# Antibody swaps against a BamE domain protein

The target is an outer membrane protein assembly factor BamE domain-containing protein from Planctomycetota.

Target sequence: MSQIKNLLLLCCLLLFTGCGNPITKDNYSEIKTGMTIDEVESILGTGTEQASSDASFGGISIDMKSMVWQDEEKIISITFSHDKVQSKSQIGL

Starting antibody Fv, with heavy (HC) and light (LC) chains each numbered sequentially: VH: QVQLVQSGAEVKKPGASVKVSCKASGYTGIYYLIHWVRQAPGQGLEWMGRIIGNNGYTKYAPRLQDRVTMTRDTSTSTVYMELSSLRSEDTAVYYCAREDILRPWGMDVWGQGTTVTVSS VL: DVVMTQSPLSLPVTLGQPASISCKSSQSLLDDDGNMALNWFQQRPGQSPRRLIYKASNRDSGVPDRFSGSGSGTDFTLKISRVEAEDVGVYYCMQHLQLPITFGQGTRLEIK

All structures and binding effects here are predicted rather than measured, and they may be mistaken.

## Round 1: HC R103S

Q: What happens when HC R103S puts a small polar residue in CDR-H3?

A: The calculation shows no real preference, so the starting design remains the parent, the best design so far and the basis for the next swap. Neither arginine nor serine holds a lasting contact with the target. Next door, HC Leu102 loses its backbone hydrogen bond to target Ser89, at no evident cost.

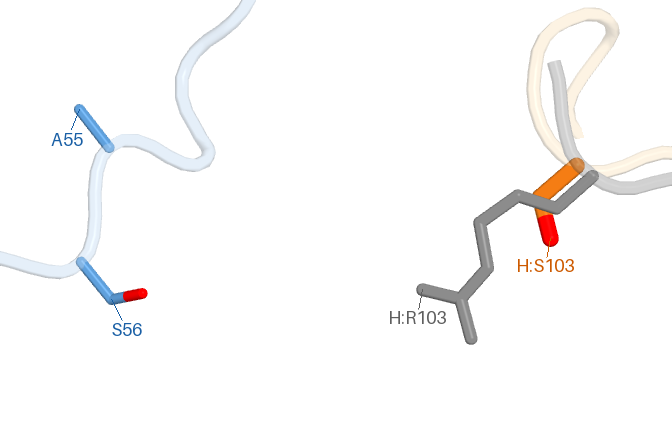
HC R103S near target Ala55 and Ser56, with the old side chain gray, the new one orange and target residues blue. Each close-up shows one of several predicted models, with close polar atoms joined by dashes; only those that persist from model to model count as bonds in the text.

## Round 2: HC R103T

Q: How does the branched threonine of HC R103T compare?

A: It comes out level with the parent and is not kept. Like arginine, threonine has no stable partner on the target. Elsewhere, HC Tyr57 gains a hydrogen bond to target Glu72 and HC Ile101 meets target Ile91, while HC Tyr31 leaves target Thr48.

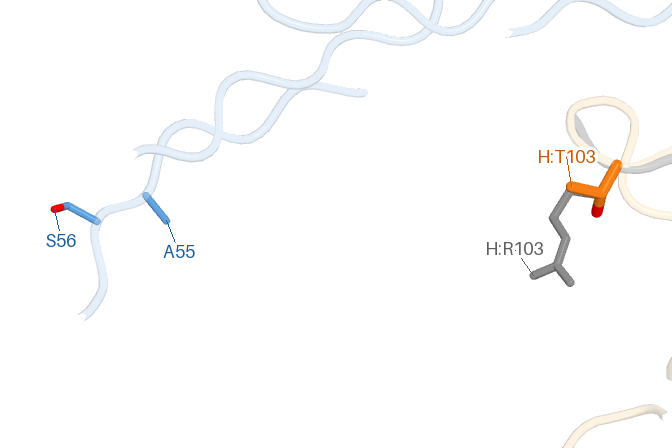
HC R103T, with target Ala55 and Ser56.

## Round 3: HC L102F

Q: What does an aromatic ring do in CDR-H3, by way of HC L102F?

A: The swap is favored by the calculation and gives a new parent. Leucine rests against target Ser66 alone, whereas phenylalanine also covers Gln50, Met67, Val68 and Ser77, keeping the backbone hydrogen bond to Ser89. The broad ring probably fits this largely strand-built surface more fully.

Neighboring HC Ile101 adds packing against target Val68 and Ile91 and its own backbone bond to Ser89, although HC Tyr31 loses target Thr48.

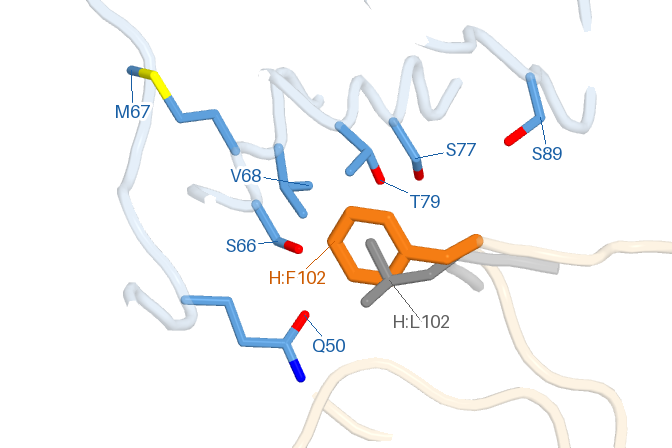
HC L102F among target Gln50, Ser66, Met67, Val68 and Ser77.

## Round 4: HC L33N and F102Y

Q: What if HC L33N in CDR-H1 and HC F102Y both add polar groups?

A: The pair is disfavored, and the parent stands. HC Leu33 lies against target Ile91, but asparagine only grazes Ile75 and Ile91. HC Tyr102 loses the phenylalanine's contacts with target Met67 and Val68, and HC Tyr31 also leaves Val68. HC Glu99 now reaches target Ile91. Poorer nonpolar packing is a plausible cause, though either swap could be responsible.

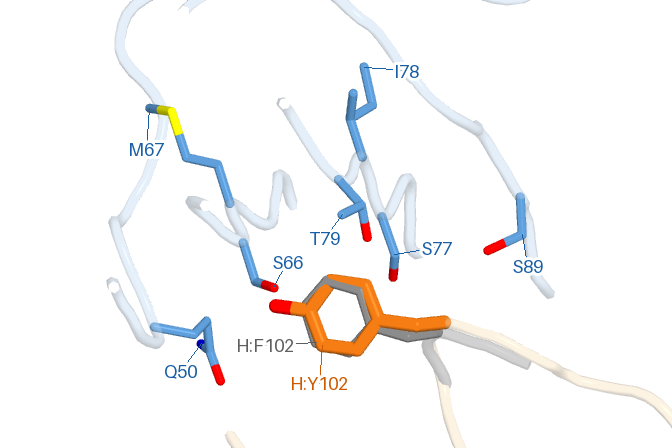
HC F102Y, with target Gln50, Ser66, Met67 and Ser77.

## Round 5: HC R50F and I101H

Q: How does the design respond to HC R50F in CDR-H2 with HC I101H in CDR-H3?

A: The calculation strongly disfavors it, and both swaps are dropped. In the parent, HC Arg50 just brushes target Ile91, while HC Ile101 sits against target Val68, Ile75 and Ile91 and bonds through its backbone to Ser77 and Ser89. The variant cannot be placed reliably on the target, so its contacts are unknown. A polar histidine may suit that hydrophobic patch poorly, but losing the arginine could matter too.

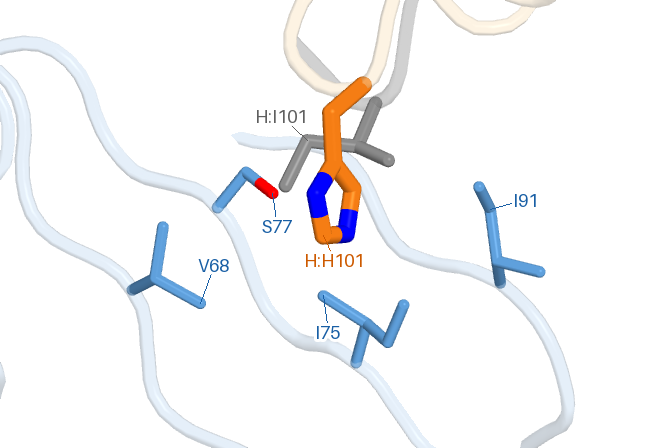
HC I101H laid onto the parent's pose, with target Val68, Ile75, Ser77 and Ile91.

## Round 6: HC R103Q and LC Q98T

Q: What comes of pairing HC R103Q with LC Q98T in CDR-L3?

A: The pair is neither favored nor disfavored, and the parent stays. Neither position engages the target consistently, before or after. With serine, threonine and glutamine all tolerated, the charge at HC 103 appears dispensable.

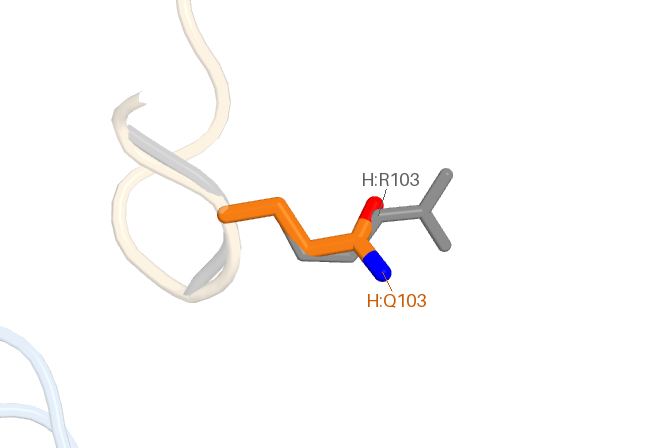
HC R103Q, with no target residue near enough to draw.

## Round 7: HC G53L and F102Y

Q: How does HC F102Y fare alongside HC G53L in CDR-H2?

A: This combination is disfavored and set aside. HC 53 makes no lasting target contact as glycine or leucine. HC Tyr102 forms a hydrogen bond to target Gln50 and retains most of the ring's packing, but again loses target Met67. Both tyrosine variants trail the parent, which suggests the hydroxyl is unhelpful, although neither tests it alone.

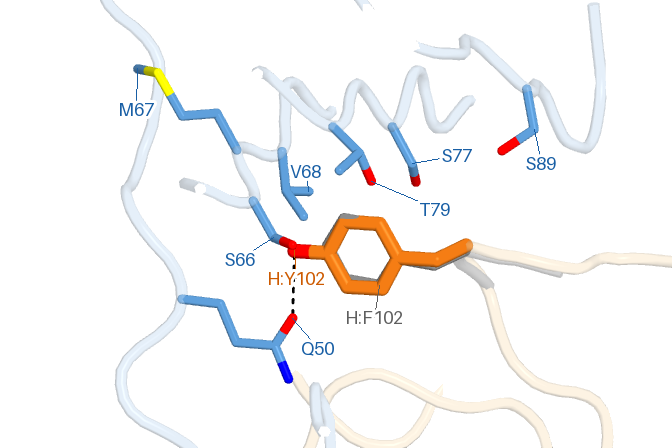
HC F102Y beside target Gln50, Ser66, Met67, Val68 and Ser77.

## Round 8: HC Y57V and I101V

Q: What follows when HC Y57V in CDR-H2 and HC I101V shrink their side chains?

A: The calculation favors the pair, which is carried forward. HC Val57 still lies against target Glu72 and Glu73, without the tyrosine's hydrogen bond to Glu72. HC Val101 keeps target Ile75 and the backbone bond to Ser77, but gives up Val68, Ile91 and the bond to Ser89. These losses do not explain the gain, and neither swap can be credited alone.

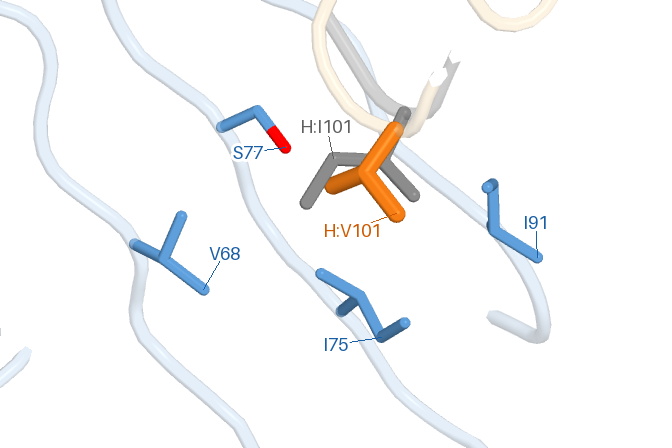
HC I101V, with target Val68, Ile75, Ser77 and Ile91.

## Round 9: HC R50Y and P104S

Q: What is the effect of HC R50Y together with HC P104S in CDR-H3?

A: They are heavily disfavored, leaving the parent in place. There, HC Pro104 rests on target Ser89 and Ile91, and HC Arg50 skims target Ile91 and Gly92. No dependable bound arrangement emerges for the variant. Removing proline may loosen the loop. Alternatively, since both variants lacking HC Arg50 fare this way, the arginine may support the binding site's shape.

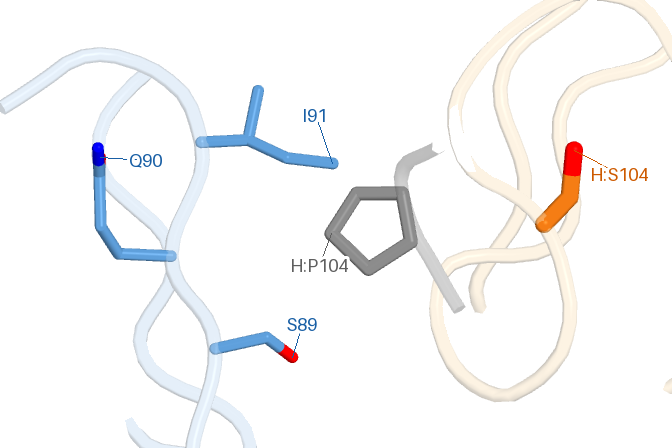
HC P104S laid onto the parent's pose, with target Ser89, Gln90 and Ile91.

## Round 10: HC V57Y and F102L

Q: What if HC V57Y and HC F102L restore the starting residues?

A: The reversal is disfavored by the calculation and is not adopted. HC 57 contacts target Glu72 and Glu73 either way. HC Leu102 keeps target Ser66 and the backbone bond to Ser89 but surrenders Gln50, Met67, Val68 and Ser77. HC Tyr31 picks up target Thr48 and a backbone bond to Gln50. Given round 3, the missing ring is the likelier cause.

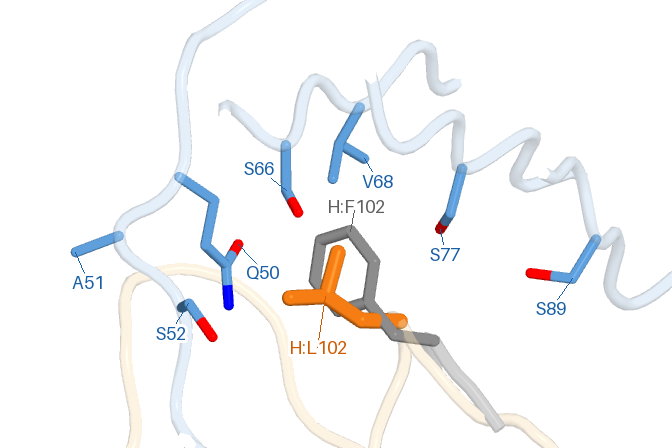
HC F102L, with target Gln50, Ser66, Val68 and Ser77.

## Round 11: LC M36L

Q: Where does LC M36L, in CDR-L1, leave the design?

A: About where it was, so the parent is unchanged. One hydrophobic side chain replaces another of similar size, and neither stays in contact with the target.

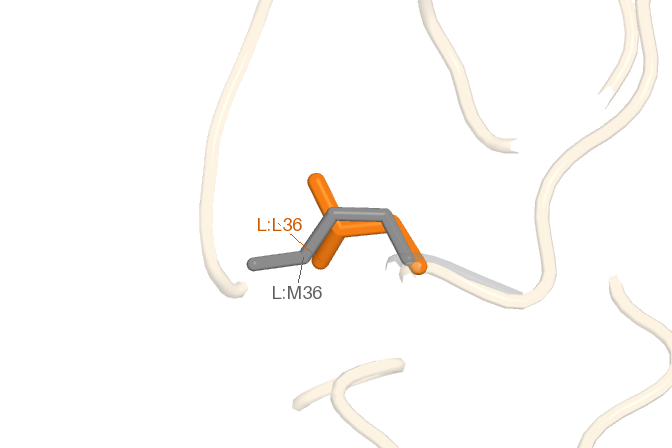
LC M36L, with no target residue within drawing range.

## Round 12: HC Y31K and F102T

Q: What happens when HC Y31K in CDR-H1 and HC F102T exchange rings for charged and polar groups?

A: The variant is disfavored by a wide margin and discarded. HC Tyr31 leans on target Gln50 and Val68, whereas lysine makes only glancing contact with them and Gln70. HC Thr102 retains target Gln50, Ser77 and the backbone bond to Ser89, but loses Ser66, Met67 and Val68. Although HC Val101 gains target Ile91, both swaps uncover the area around target Val68, which may explain the size of the drop.

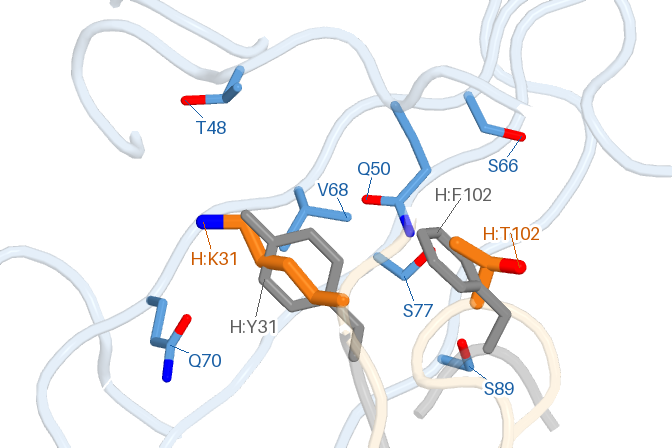
HC F102T and Y31K, with target Gln50, Ser66, Val68, Gln70 and Ser77.

## Round 13: HC V101I and LC L30V

Q: How does HC V101I do in company with LC L30V in CDR-L1?

A: The calculation disfavors the pair, and the parent holds. Isoleucine recovers target Val68, Ile91 and the backbone bond to Ser89, while LC 30 has no regular target partner in either form. As in round 8, the design with valine is preferred for reasons the contacts do not reveal. An indirect cost of the LC swap is also possible.

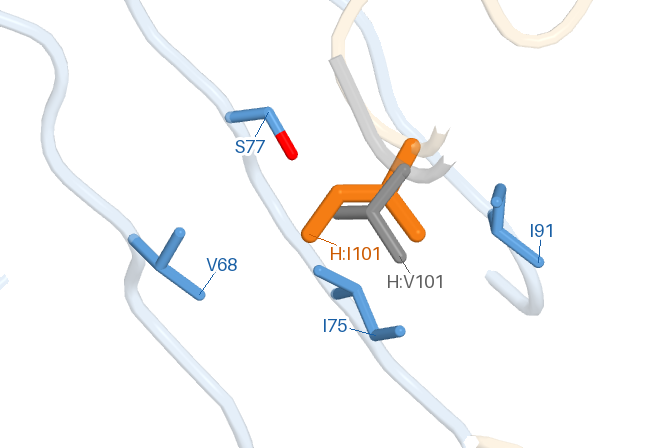
HC V101I among target Val68, Ile75, Ser77 and Ile91.

## Round 14: LC D33V

Q: What does LC D33V do by making an acidic CDR-L1 position hydrophobic?

A: It is disfavored, so aspartate stays. LC Asp33 both touches and hydrogen bonds to Tyr28 in a target helix. Valine contacts target Tyr28 and Lys88 but cannot form that bond, and neighboring LC Asp32 loses its salt bridge to target Lys25. This lysine-bearing patch seems to prefer an acidic partner.

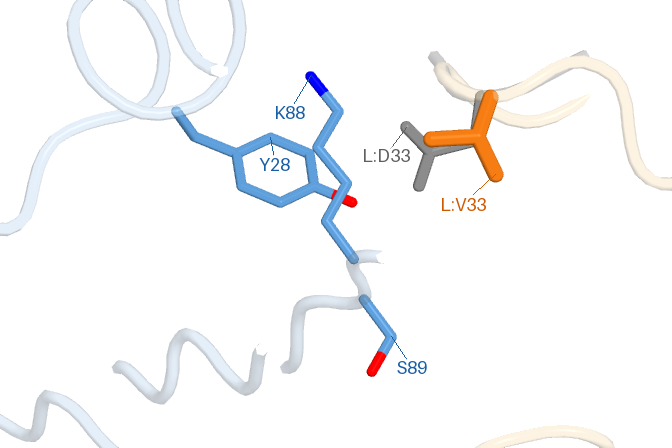
LC D33V, with target Tyr28, Lys88 and Ser89.

## Round 15: HC Y31L and V101L

Q: How do the leucines of HC Y31L and HC V101L compare with the parent?

A: Together they are disfavored, and neither is kept. HC Leu31 holds target Gln50 but loses Val68. HC Leu101 preserves valine's contacts and adds a backbone bond to target Ser89. HC Asn55 also gains a hydrogen bond to target Gln70, and HC Phe102 reaches target Ile78. The lost Val68 contact may outweigh these additions, though the swaps are not separated.

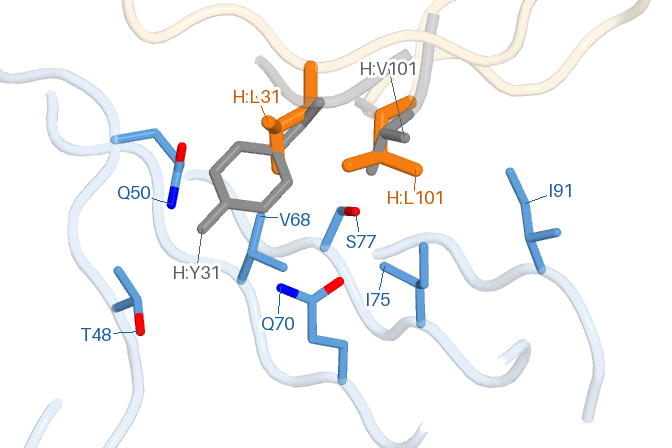
HC V101L and Y31L, with target Gln50, Val68, Ile75 and Ser77.

## Round 16: HC Y31V and G53F

Q: What results when HC Y31V removes a ring and HC G53F adds one?

A: The result is favored by the calculation and becomes the parent. HC Val31 releases target Gln50 but keeps Val68, the opposite of leucine's pattern. HC Phe53, like glycine, has no settled target contact. In CDR-H3, Val101 gains target Ile91 and a backbone bond to Ser89, and HC Phe102 adds target Ile78. The swaps may help seat the loops, but their separate shares are unknown.

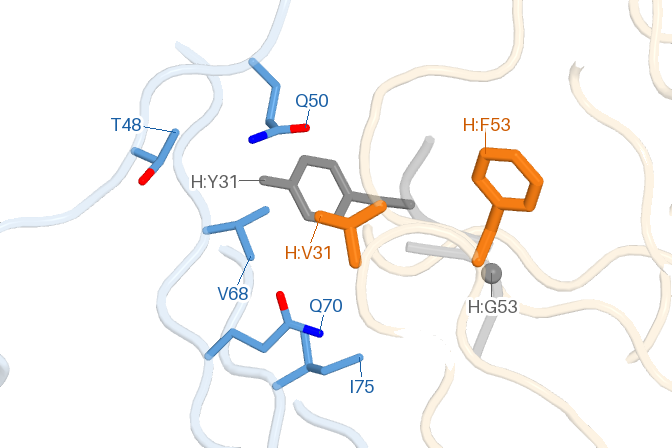
HC Y31V and G53F, with target Gln50, Val68, Gln70 and Ile75.

## Round 17: HC P104Y

Q: What does HC P104Y bring to CDR-H3?

A: A disfavored design, so proline remains. Proline sits against target Ser89 and Ile91, while tyrosine finds no lasting contact. HC Val101 loses target Ile91, and HC Phe102 loses target Ile78. New contacts do not compensate: HC Val31 with target Gln70, HC Val101 with target Ser77, and a salt bridge from LC Asp33 to target Lys88. Proline's compact, rigid ring probably both packs and shapes the loop.

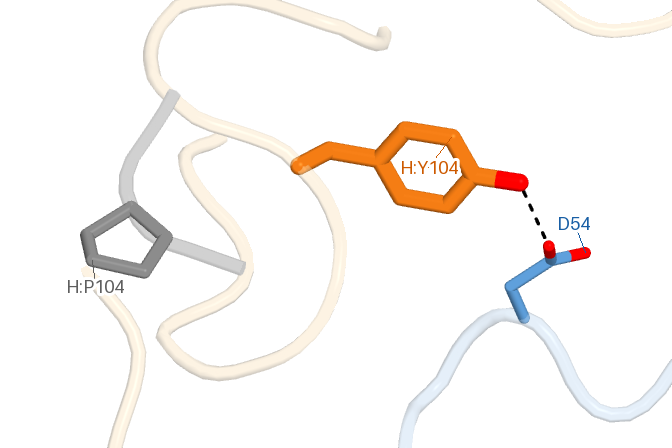
HC P104Y with the parent laid onto the new pose, near target Asp54.

## Round 18: HC Y27F and L33F

Q: How does CDR-H1 take the phenylalanines of HC Y27F and HC L33F?

A: The calculation disfavors them, and the parent is retained. In the parent, HC Tyr27 hydrogen bonds to the backbone of target Ala51 and lies along Ala51, Ser52 and Ser53. Phenylalanine maintains none of this, suggesting that the hydroxyl anchors the ring. HC Phe33 keeps target Ile91 and adds Ile75, though a cost from its bulk cannot be excluded.

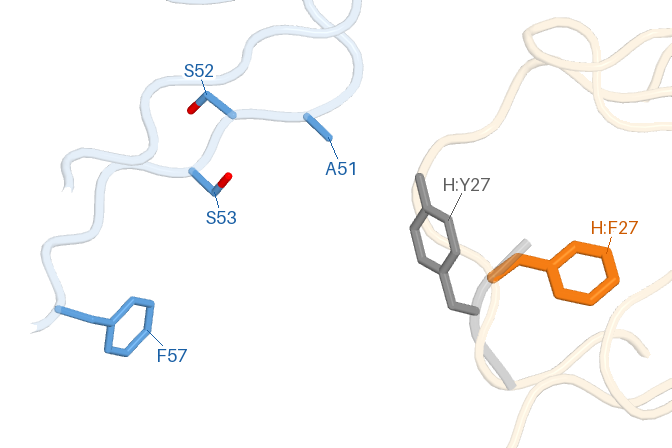
HC Y27F, with target Ala51, Ser52, Ser53 and Phe57.

## The best design and what the target wants

The best design comes from round 16 and carries HC Y31V, G53F, Y57V, I101V and L102F. The calculation strongly favors it over the start, and its interface is predicted with confidence.

Final sequence: VH: QVQLVQSGAEVKKPGASVKVSCKASGYTGIVYLIHWVRQAPGQGLEWMGRIIFNNGVTKYAPRLQDRVTMTRDTSTSTVYMELSSLRSEDTAVYYCAREDVFRPWGMDVWGQGTTVTVSS VL: DVVMTQSPLSLPVTLGQPASISCKSSQSLLDDDGNMALNWFQQRPGQSPRRLIYKASNRDSGVPDRFSGSGSGTDFTLKISRVEAEDVGVYYCMQHLQLPITFGQGTRLEIK

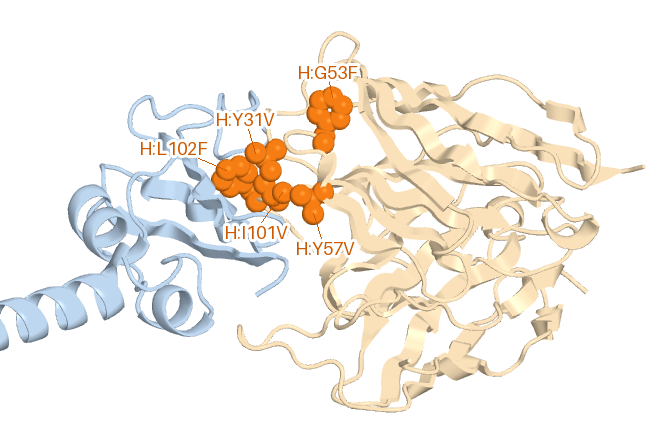
The final complex, with the target pale blue, the binder pale orange and side chains that differ from the start as orange spheres.

The predictions favor nonpolar packing across the target's strands. The clearest preference is phenylalanine at HC 102, spanning target Gln50, Ser66, Met67, Val68, Ser77 and Ile78. Proline at HC 104 suits target Ser89 and Ile91. Paired swaps suggest, less firmly, valine at HC 101 against target Ile75 and Ile91, valine at HC 31 against target Val68, and leucine at HC 33 against target Ile91.

Around this center, the favored design uses polar partners. LC Asp32 and Asp33 meet target Lys25 and Tyr28, and HC Tyr27 bonds to the backbone of target Ala51. HC Asn54 and Asn55, never varied here, bond to target Gln70 and the Glu72 backbone. Nearby, valine at HC 57 appears sufficient to pack against target Glu72 and Glu73.

The predictions argue against a smaller or more polar residue at HC 102, replacing HC Pro104, or making LC Asp33 hydrophobic. They also counsel caution over aromatic replacements for HC Arg50, histidine at HC 101 and lysine at HC 31, each seen only in a strongly disfavored pair. The swaps tried at HC 103, LC 36 and LC 98 make little predicted difference.